Antibody substitutions at an interface with ribosomal protein uS15

A tyrosine is the only aromatic residue in this largely helical site on small ribosomal subunit protein uS15 from Maridesulfovibrio salexigens. The binder is an antibody Fv.

Target sequence: MVMTAEAKAKVIEEYQTKPGDTGSPEVQVALLTARIKYLTDHFKTHKKDFHSRTGLLKMVGQRRNILKYLKSKDVQRYRDLIARLGLRK

Starting Fv: VH: QVQLVQSGAEVKKPGSSVKVSCKASGYAFIFSNANWVRQAPGQGLEYLGIIVLITDYTNYNEKFKGRVTITADKSTSTAYMELSSLRSEDTAVYYCARIPMGRKRYAQKPDVWGQGTMVTVSS VL: DVVMTQSPLSLPVTLGQPASISCRSSQSLVDSYGNTYLYWFQQRPGQSPRRLIYQVSNLVSGVPDRFSGSGSGTDFTLKISRVEAEDVGVYYCMQRVDTLATFGQGTKLEIK

This is the structural model for those sequences.
């Protein structure tokens, strides 16, 4: 399922670090995580959509890099974010 | 603002299953967590498990693994808890809740609880 | 596997007097960064529970400041400085070191 503008706005609202935050590591990772989940679920029912697979892998790499950056800058923010997203395991 | 409305009371026979719904208004719920907690009559709170809605990650209390399944339908903003192989001791009020996690500004926000769903298991 | 033990389990209190509830965990609730994952909940008669305190001592928004929390490691205390009629109910401590929570048995607070 493609992420709508409404879904994006809800993710931003939930993960923003302060009012008006649209670009913090928390928001960026949350948006990527939502998109990764949507594409992963898409592939369960549309297994031959090869064009979207490259996009999925790129987003996974982007999320990893942002999380690595956040961890290096503020380990408490990193821990809070991965707990809220269920990425600890 | 955010409101959790649960499905109505259920009466079930031993060995059957129950599926309780928890519908959120104010879509912030669908992008956080849904927690499930139960309370047998006259007893304390017992945690069942959690779904992290943005990843569909689930984790269950070991006591209920194999019998409990927590799911969500993001298109209807609804979380579900299904408990199978029901026994008389599963008679309880079942709650869904959004309980903010972490230490920062998010954790100071009030939690939100559903009204509870009475499930009675009797022969 | 974390066991949470409350005392007392029943707490009759005269209106306007202080109340104190203890909670002990079977393991330390402190992580390596100093976070302590201990929470207090209140359940008024006939109502759903609500969280009062997060991480030992921090009040949830809208909770009256007559409630306070303290403690460290494995021993924690909830205090009500002056009990009011609306405080009747059952109080639970809860740990959430990981995503799975464990509640204490509850302490029933009643007005004498």
């Amino acid at each position: 399922m493609v992420m709508t503008a409404e879904a994006k706005a809800k993710v931003i609202e939930e993960y923003q670090t302060k009012p008006g935050d649209t670009g913090s590591p928390e928001v960026q990772v949350a948006l990527l995580t939502a998109r990764i989940k949507y594409l992963t679920d898409h592939f369960k029912t549309h297994k031959k959509d090869f064009h979207s697979r490259t996009g999925l892998l790129k987003m996974v790499g982007q999320r990893r890099n942002i999380l690595k950056y956040l961890k290096s800058k503020d380990v408490q923010r990193y821990r809070d974010l991965i707990a809220r997203l269920g990425l600890r395991k | 603002q955010v409101q959790l409305v649960q499905s109505g009371a259920e009466v079930k026979k031993p060995g059957s299953s129950v599926k309780v719904s928890c519908k959120a208004s104010g879509y912030a719920f669908i992008f956080s967590n849904a927690n499930w907690v139960r309370q047998a009559p006259g007893q304390g709170l017992e945690y069942l498990g959690i779904i992290v809605l943005i990843t569909d990650y689930t984790n269950y209390n070991e006591k209920f693994k194999g019998r409990v399944t927590i799911t969500a339908d993001k298109s209807t903003s609804t979380a579900y808890m299904e408990l199978s192989s029901l026994r008389s001791e599963d008679t309880a009020v079942y709650y869904c809740a959004r309980i903010p996690m972490g230490r920062k500004r998010y954790a100071q926000k009030p939690d939100v609880w559903g009204q509870g769903t009475m499930v009675t298991v009797s022969s | 596997d974390v066991v949470m033990t409350q005392s007392p389990l029943s707490l009759p209190v005269t209106l306007g007097q202080p109340a104190s509830i203890s909670c002990r965990s079977s393991q330390s609730l402190v992580d390596s960064y100093g976070n302590t994952y201990l929470y207090w909940f209140q359940q008024r008669p006939g109502q759903s529970p609500r969280r009062l305190i997060y991480q030992v001592s921090n009040l949830v928004s809208g909770v009256p400041d007559r409630f306070s929390g303290s403690g460290s490691g494995t021993d924690f205390t909830l205090k009500i400085s002056r009990v009011e009629a609306e405080d009747v109910g059952v109080y639970y401590c809860m740990q959430r070191v990981d995503t799975l929570a464990t509640f204490g048995q509850g302490t029933k607070l009643e007005i004498k």

All structures and effects here are computed, and none has been confirmed by experiment. H: and L: mark the antibody's heavy and light chains, each numbered sequentially, and residues without a prefix belong to the target.

At the start, H:Ile54 in CDR-H2 lies against that tyrosine, Tyr15, and against Ala30, Ala34 and Leu85. H:Phe31 in CDR-H1 covers Ala7, Lys10 and Val11, CDR-H3 reaches Glu14 and Arg84, and CDR-L1 meets Val75, Gln76 and Arg79.

Trial 1 changes L:Asp31 to His in CDR-L1, and the predicted consequence is greatly strengthened binding. The aspartate forms a salt bridge with Arg79, whereas the histidine hydrogen-bonds to that arginine and rests against it. A side chain without negative charge may suit this spot better, perhaps because Asp80 adjoins Arg79. This variant becomes the baseline, the design on which further substitutions are made.

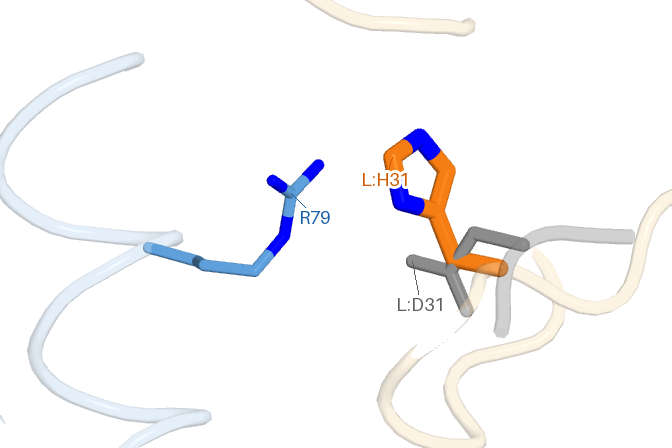
L:Asp31 to His beside Arg79, with the old side chain gray, the new one orange and the target blue. In every panel, a dashed line is a polar contact in that particular model; the description keeps to bonds found in a majority of the models.

Trial 2 combines H:Lys109 to Arg, L:Asn35 to Tyr and L:Asp98 to Gly. Modelled binding strength seems level with the baseline. In CDR-H3, the lysine only grazes Glu13, while arginine hydrogen-bonds to the backbone of Glu13 and Glu14 and pairs with the Glu14 carboxylate. The tyrosine trades a hydrogen bond to Gln76 for packing, and the glycine in CDR-L3 just brushes Ala83. The new contacts bring no net benefit, and the set is dropped.

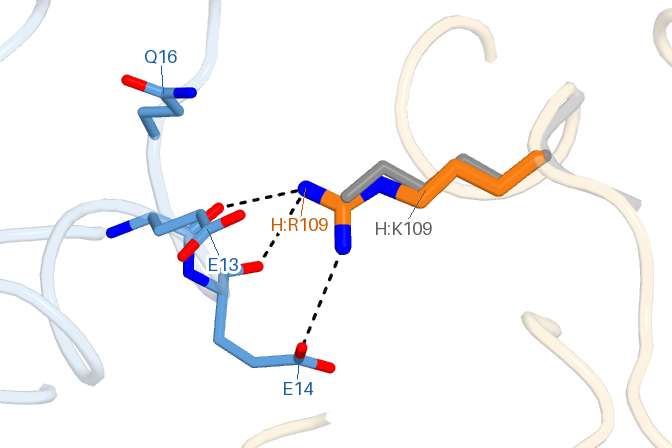
H:Lys109 to Arg with Glu13, Glu14 and Gln16.

In trial 3, H:Phe31 to Tyr, L:His31 to Ser and L:Asp98 to Gly together seem to help predicted binding slightly. The tyrosine keeps Lys10, Val11 and the backbone hydrogen bond to Tyr15, exchanging Ala7 for Ala34. The serine gives up Arg79 and skims Gln76, L:Gly98 makes no lasting contact, and L:Tyr37 gains a hydrogen bond to Asp80. This trial alone cannot divide the credit, and all three substitutions enter the baseline.

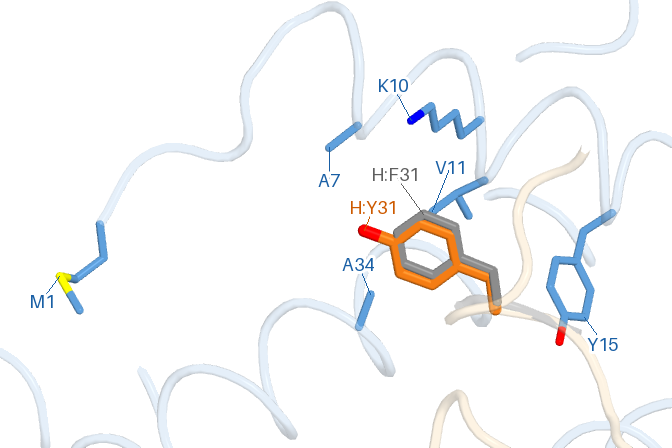
H:Phe31 to Tyr among Ala7, Lys10, Val11, Tyr15 and Ala34.

Trial 4 pairs H:Tyr31 to Phe with H:Arg103 to Tyr, and these substitutions sharply reduce computed affinity. The CDR-H3 arginine lies against the like-charged Arg77, but its replacement settles along Gln16 to Pro19, making hydrogen bonds to the target backbone. The phenylalanine loses Lys10 and the bond to Tyr15. The whole antibody shifts and H:Val52 leaves Leu85, so the new contacts probably reflect a less favorable docking. Neither change is kept.

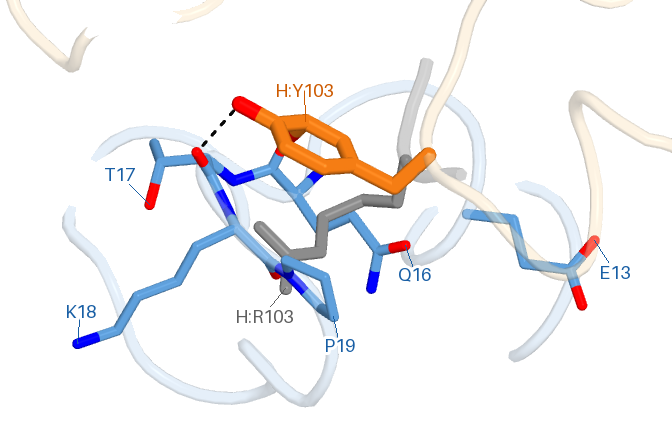
H:Arg103 to Tyr near Glu13 and Gln16 to Pro19, with the old binder laid onto the new pose.

What H:Tyr57 to Thr produces in trial 5 is essentially unaltered binding in the prediction. Both residues touch Gly86 from CDR-H2, and threonine adds a hydrogen bond to its backbone. The ring appears dispensable against this target loop, but the baseline retains it.

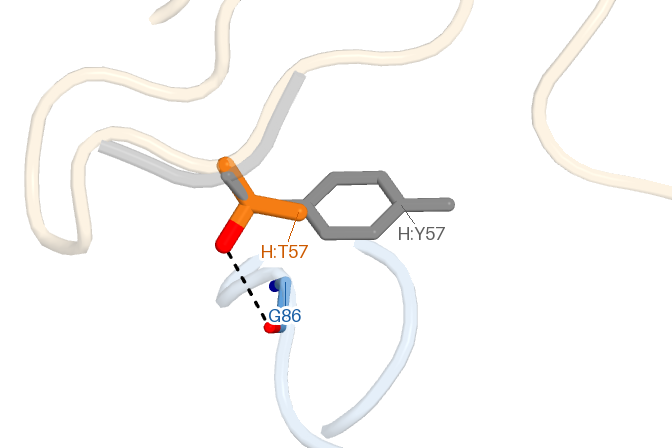
H:Tyr57 to Thr next to Gly86.

Trial 6 makes H:Tyr31 to Phe alone, with greatly weakened binding as the predicted consequence. The ring keeps Lys10 and Val11 but leaves Ala34 for Met1 and Glu14. Nearby, H:Ser32 loses its hydrogen bond to Glu14, and H:Ile54 comes away from Tyr15 and Ala30. In this background the hydroxyl may help seat both CDR-H1 and CDR-H2, although it has no evident bonding partner. The tyrosine stays.

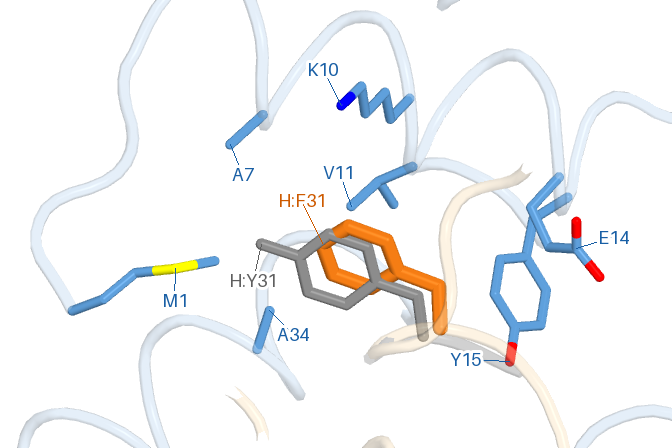
H:Tyr31 to Phe with Met1, Lys10, Val11, Glu14, Tyr15 and Ala34.

Trial 7 takes H:Ile54 to Trp, and expected binding strength is far lower than for the baseline. Isoleucine fits among Tyr15, Ala30, Thr33, Ala34 and Leu85. The tryptophan variant cannot be placed reliably on the target, so its contacts are unknown. The indole is plausibly too bulky for this mostly nonpolar pocket, and isoleucine remains.

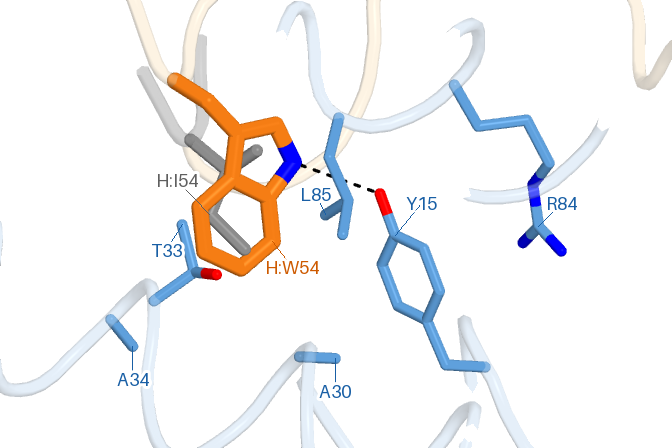
H:Ile54 to Trp with Tyr15, Ala30, Thr33, Ala34 and Leu85.

In trial 8, H:Ile30 to Glu with L:Asn35 to Tyr seems to help modelled binding a little. The isoleucine has no stable partner, whereas glutamate forms a salt bridge from CDR-H1 to Lys10. In CDR-L1, the larger tyrosine extends the contact with Gln76 to Asp80. Either the charge pairing or the broader packing could account for the gain, and both substitutions join the baseline.

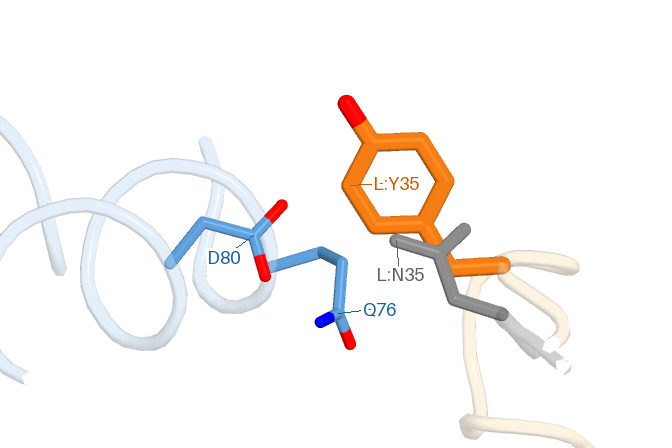
L:Asn35 to Tyr beside Gln76 and Asp80.

Trial 9 brings H:Ala28 to Asp, H:Tyr31 to Phe and H:Ile54 to Leu. These substitutions greatly reduce predicted affinity. The aspartate pairs with Lys10 but sits near the like-charged Glu13, and H:Glu30 loses its own bridge to that lysine. Phenylalanine gives up Ala34 and the bond to Tyr15, while leucine touches the same residues as isoleucine. Hydrogen bonds to Glu14 also disappear. A disturbed CDR-H1 is a reasonable reading, though no single change can be blamed, and none is retained.

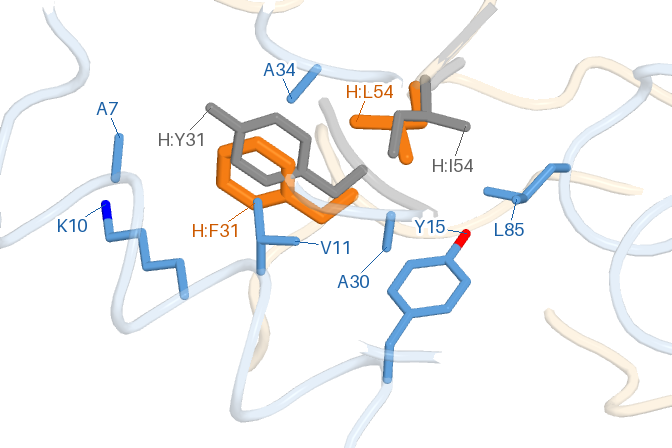
H:Ile54 to Leu and H:Tyr31 to Phe among Lys10, Val11, Tyr15, Ala30, Ala34 and Leu85.

What H:Arg103 to Tyr produces on its own, in trial 10, is about the same computed binding. Tyrosine still leans on Arg77, shedding both the salt bridge to Glu26 and the repulsion from Arg77. Those effects may roughly cancel, and the baseline is unchanged.

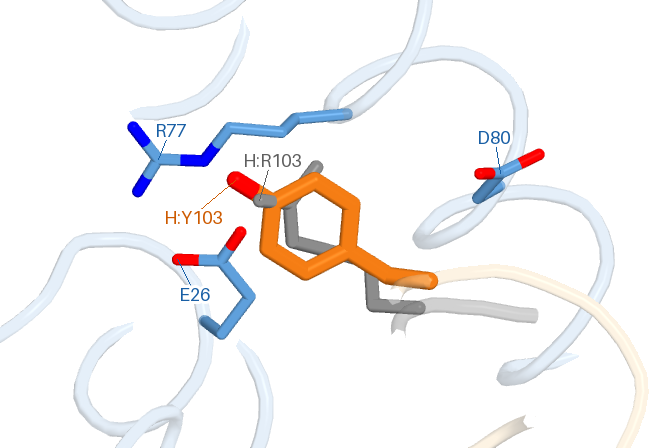
H:Arg103 to Tyr with Glu26, Arg77 and Asp80.

Trial 11 repeats H:Tyr31 to Phe, now alongside H:Glu30 and L:Tyr35, and the predicted consequence is preserved binding. Phenylalanine holds all the tyrosine's contacts and adds Ala7, and H:Ser32 and H:Ile54 keep their partners. The contrast with trial 6 suggests that the hydroxyl's value depends on context, possibly because the bridge from H:Glu30 to Lys10 now steadies the loop. Tyrosine remains in the baseline.

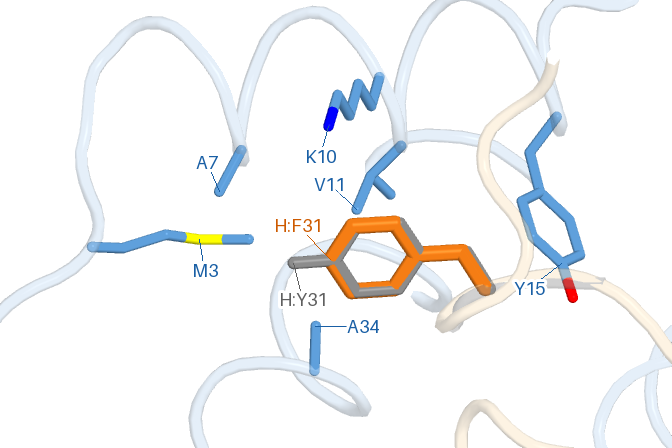
H:Tyr31 to Phe among Ala7, Lys10, Val11, Tyr15 and Ala34.

Trial 12 combines H:Arg103 to Tyr, H:Gln108 to Arg and L:Arg96 to Gln. Modelled binding strength seems on a par with the baseline. The tyrosine moves to Gln76 and makes a backbone hydrogen bond to Asp80, while the other two positions stay clear of the target before and after. H:Tyr57 picks up Arg88 as CDR-H1 loses some contacts, which may be an even trade. Nothing is carried forward.

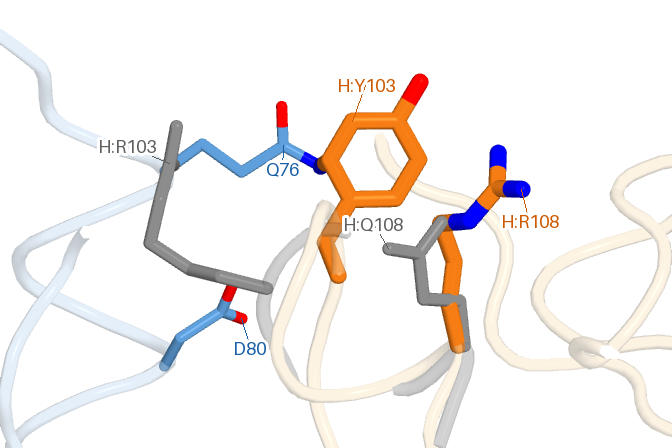
H:Arg103 to Tyr and H:Gln108 to Arg with Gln76 and Asp80, the old binder laid onto the new pose.

In trial 13, H:Asp56 to Lys, H:Tyr106 to Glu and L:Tyr35 to Gln seem to hurt predicted binding. The charge reversal in CDR-H2 removes a salt bridge with Lys37. In CDR-H3, glutamate gains one with Arg84 but puts negative charge beside Glu14, to which the tyrosine hydrogen-bonds. Glutamine keeps Gln76 and loses Asp80. Each change has a plausible cost, and all are discarded.

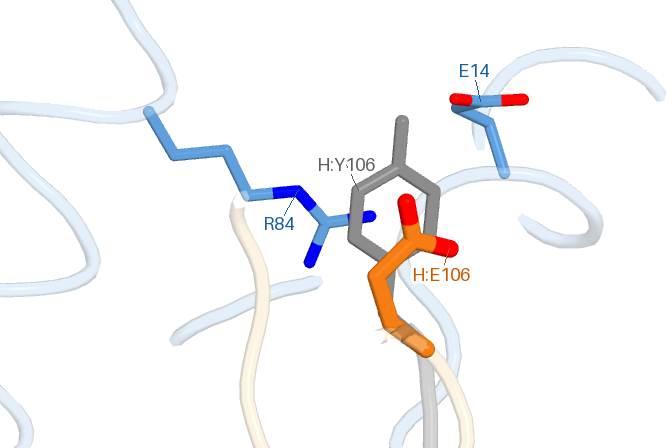
H:Tyr106 to Glu with Glu14 and Arg84.

The H:Arg103 to Trp substitution of trial 14 is neutral with respect to computed affinity. Tryptophan leaves Glu26 and Arg77 to lie against Gln76, with a backbone hydrogen bond to Asp80. This part of CDR-H3 apparently has room for a large ring without profiting from it, and arginine stays.

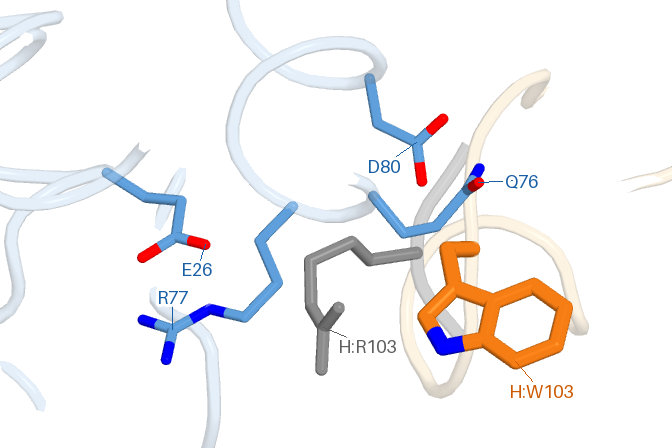
H:Arg103 to Trp near Glu26, Gln76, Arg77 and Asp80.

What H:Val52 to Leu produces in trial 15 is little change in expected binding. Valine sits against Leu85 and Gly86, while the longer leucine only skims the stretch from Ala83 to Gly86. New CDR-H3 contacts, including H:Met101 against Arg84, may offset the looser fit in CDR-H2. The baseline keeps valine.

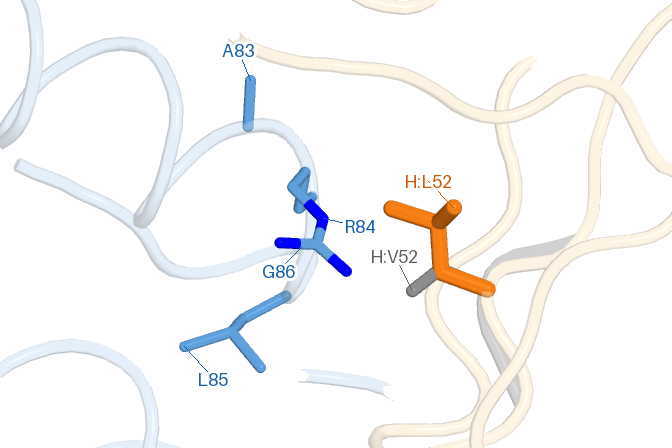
H:Val52 to Leu beside Ala83, Arg84, Leu85 and Gly86.

Trial 16 pairs H:Tyr31 to Leu with H:Lys109 to Met, and the modelled consequence is weakened binding. Leucine retains Lys10, Val11 and the bond to Tyr15 but swaps Ala34 for Met1 and Glu14. Methionine loses the lysine's faint contact with Glu13, and both H:Ser32 and H:Tyr106 stop hydrogen-bonding to Glu14. The missing ring is the likelier cause, though it is not tested separately. The baseline stands.

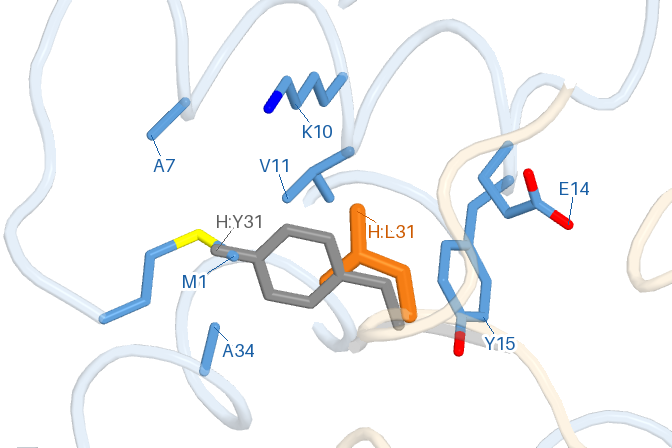
H:Tyr31 to Leu with Met1, Lys10, Val11, Glu14, Tyr15 and Ala34.

In trial 17, H:Gly102 to Asp seems to hurt computed binding. Glycine scarcely reaches Asp80, whereas aspartate forms a salt bridge with Arg84. However, H:Arg103 leaves Arg77 and H:Tyr106 loses its bond to Glu14. Similar losses are tolerated in trial 14, so the contacts do not fully explain the result. CDR-H3 may need glycine's flexibility, or an acid may be unwelcome near Asp80. Glycine is retained.

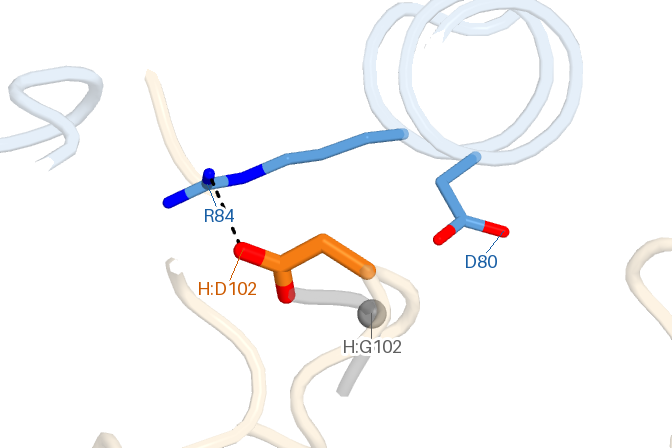
H:Gly102 to Asp with Asp80 and Arg84.

Trial 18 combines H:Ile54 to Phe, H:Tyr106 to Lys and L:Thr99 to Val, substitutions that steeply reduce predicted affinity. Phenylalanine occupies the isoleucine's pocket and reaches Val11, but H:Asp56 no longer lies against Lys37, which hints at crowding. The lysine turns from Glu14 to Tyr15 and Thr17 and brings positive charge near Arg84. Valine loses a marginal CDR-L3 contact with Ala83. The costs cannot be separated, and the set is dropped.

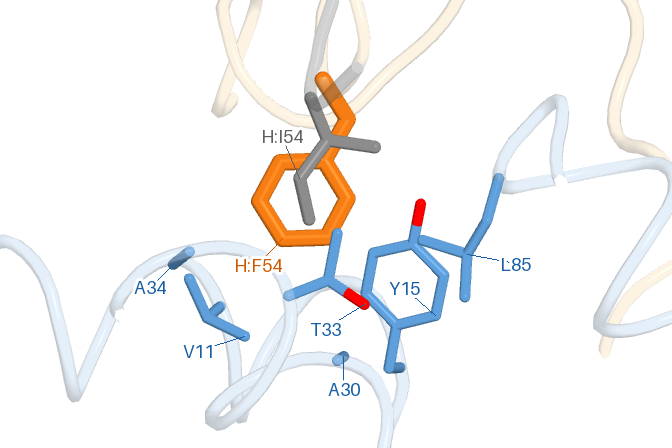
H:Ile54 to Phe among Val11, Tyr15, Ala30, Thr33, Ala34 and Leu85.

The best design overall is that of trial 8, which has a confidently modelled interface and is predicted to bind far better than the start. It carries H:Ile30 to Glu, H:Phe31 to Tyr, L:Asp31 to Ser, L:Asn35 to Tyr and L:Asp98 to Gly.

Its sequence: VH: QVQLVQSGAEVKKPGSSVKVSCKASGYAFEYSNANWVRQAPGQGLEYLGIIVLITDYTNYNEKFKGRVTITADKSTSTAYMELSSLRSEDTAVYYCARIPMGRKRYAQKPDVWGQGTMVTVSS VL: DVVMTQSPLSLPVTLGQPASISCRSSQSLVSSYGYTYLYWFQQRPGQSPRRLIYQVSNLVSGVPDRFSGSGSGTDFTLKISRVEAEDVGVYYCMQRVGTLATFGQGTKLEIK

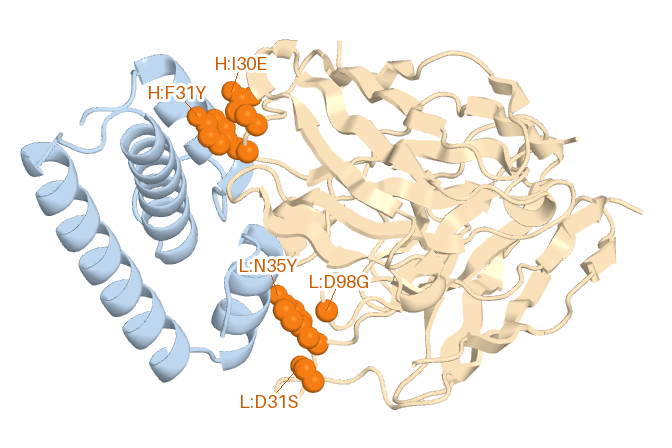
The final complex, with the target pale blue, the antibody pale orange and the side chains that differ from the start as orange spheres.

Against this target, the predictions favor an interface built around H:Ile54 and H:Tyr31. The first supplies a compact aliphatic side chain for the pocket of Tyr15, Ala30, Thr33, Ala34 and Leu85. The second lays an aromatic ring over Lys10 and Val11, where tyrosine is more dependable than phenylalanine. Around them, the favored design has acids at H:Glu30 and H:Asp56 facing Lys10 and Lys37, hydroxyls at H:Ser32 and H:Tyr106 for Glu14, and L:Tyr35 across Gln76 and Asp80, although none of these is tested alone. An uncharged residue such as histidine or serine is preferred in place of L:Asp31, while H:Val52, H:Tyr57 and H:Arg103 allow some variation.

The predictions disfavor a large ring in place of H:Ile54, an acid in place of H:Gly102 and, less certainly, either charge in place of H:Tyr106, which lies between Glu14 and Arg84. Acids and bases sit close together on this surface, so a new salt bridge should be weighed against the like charges nearby and the contacts it displaces.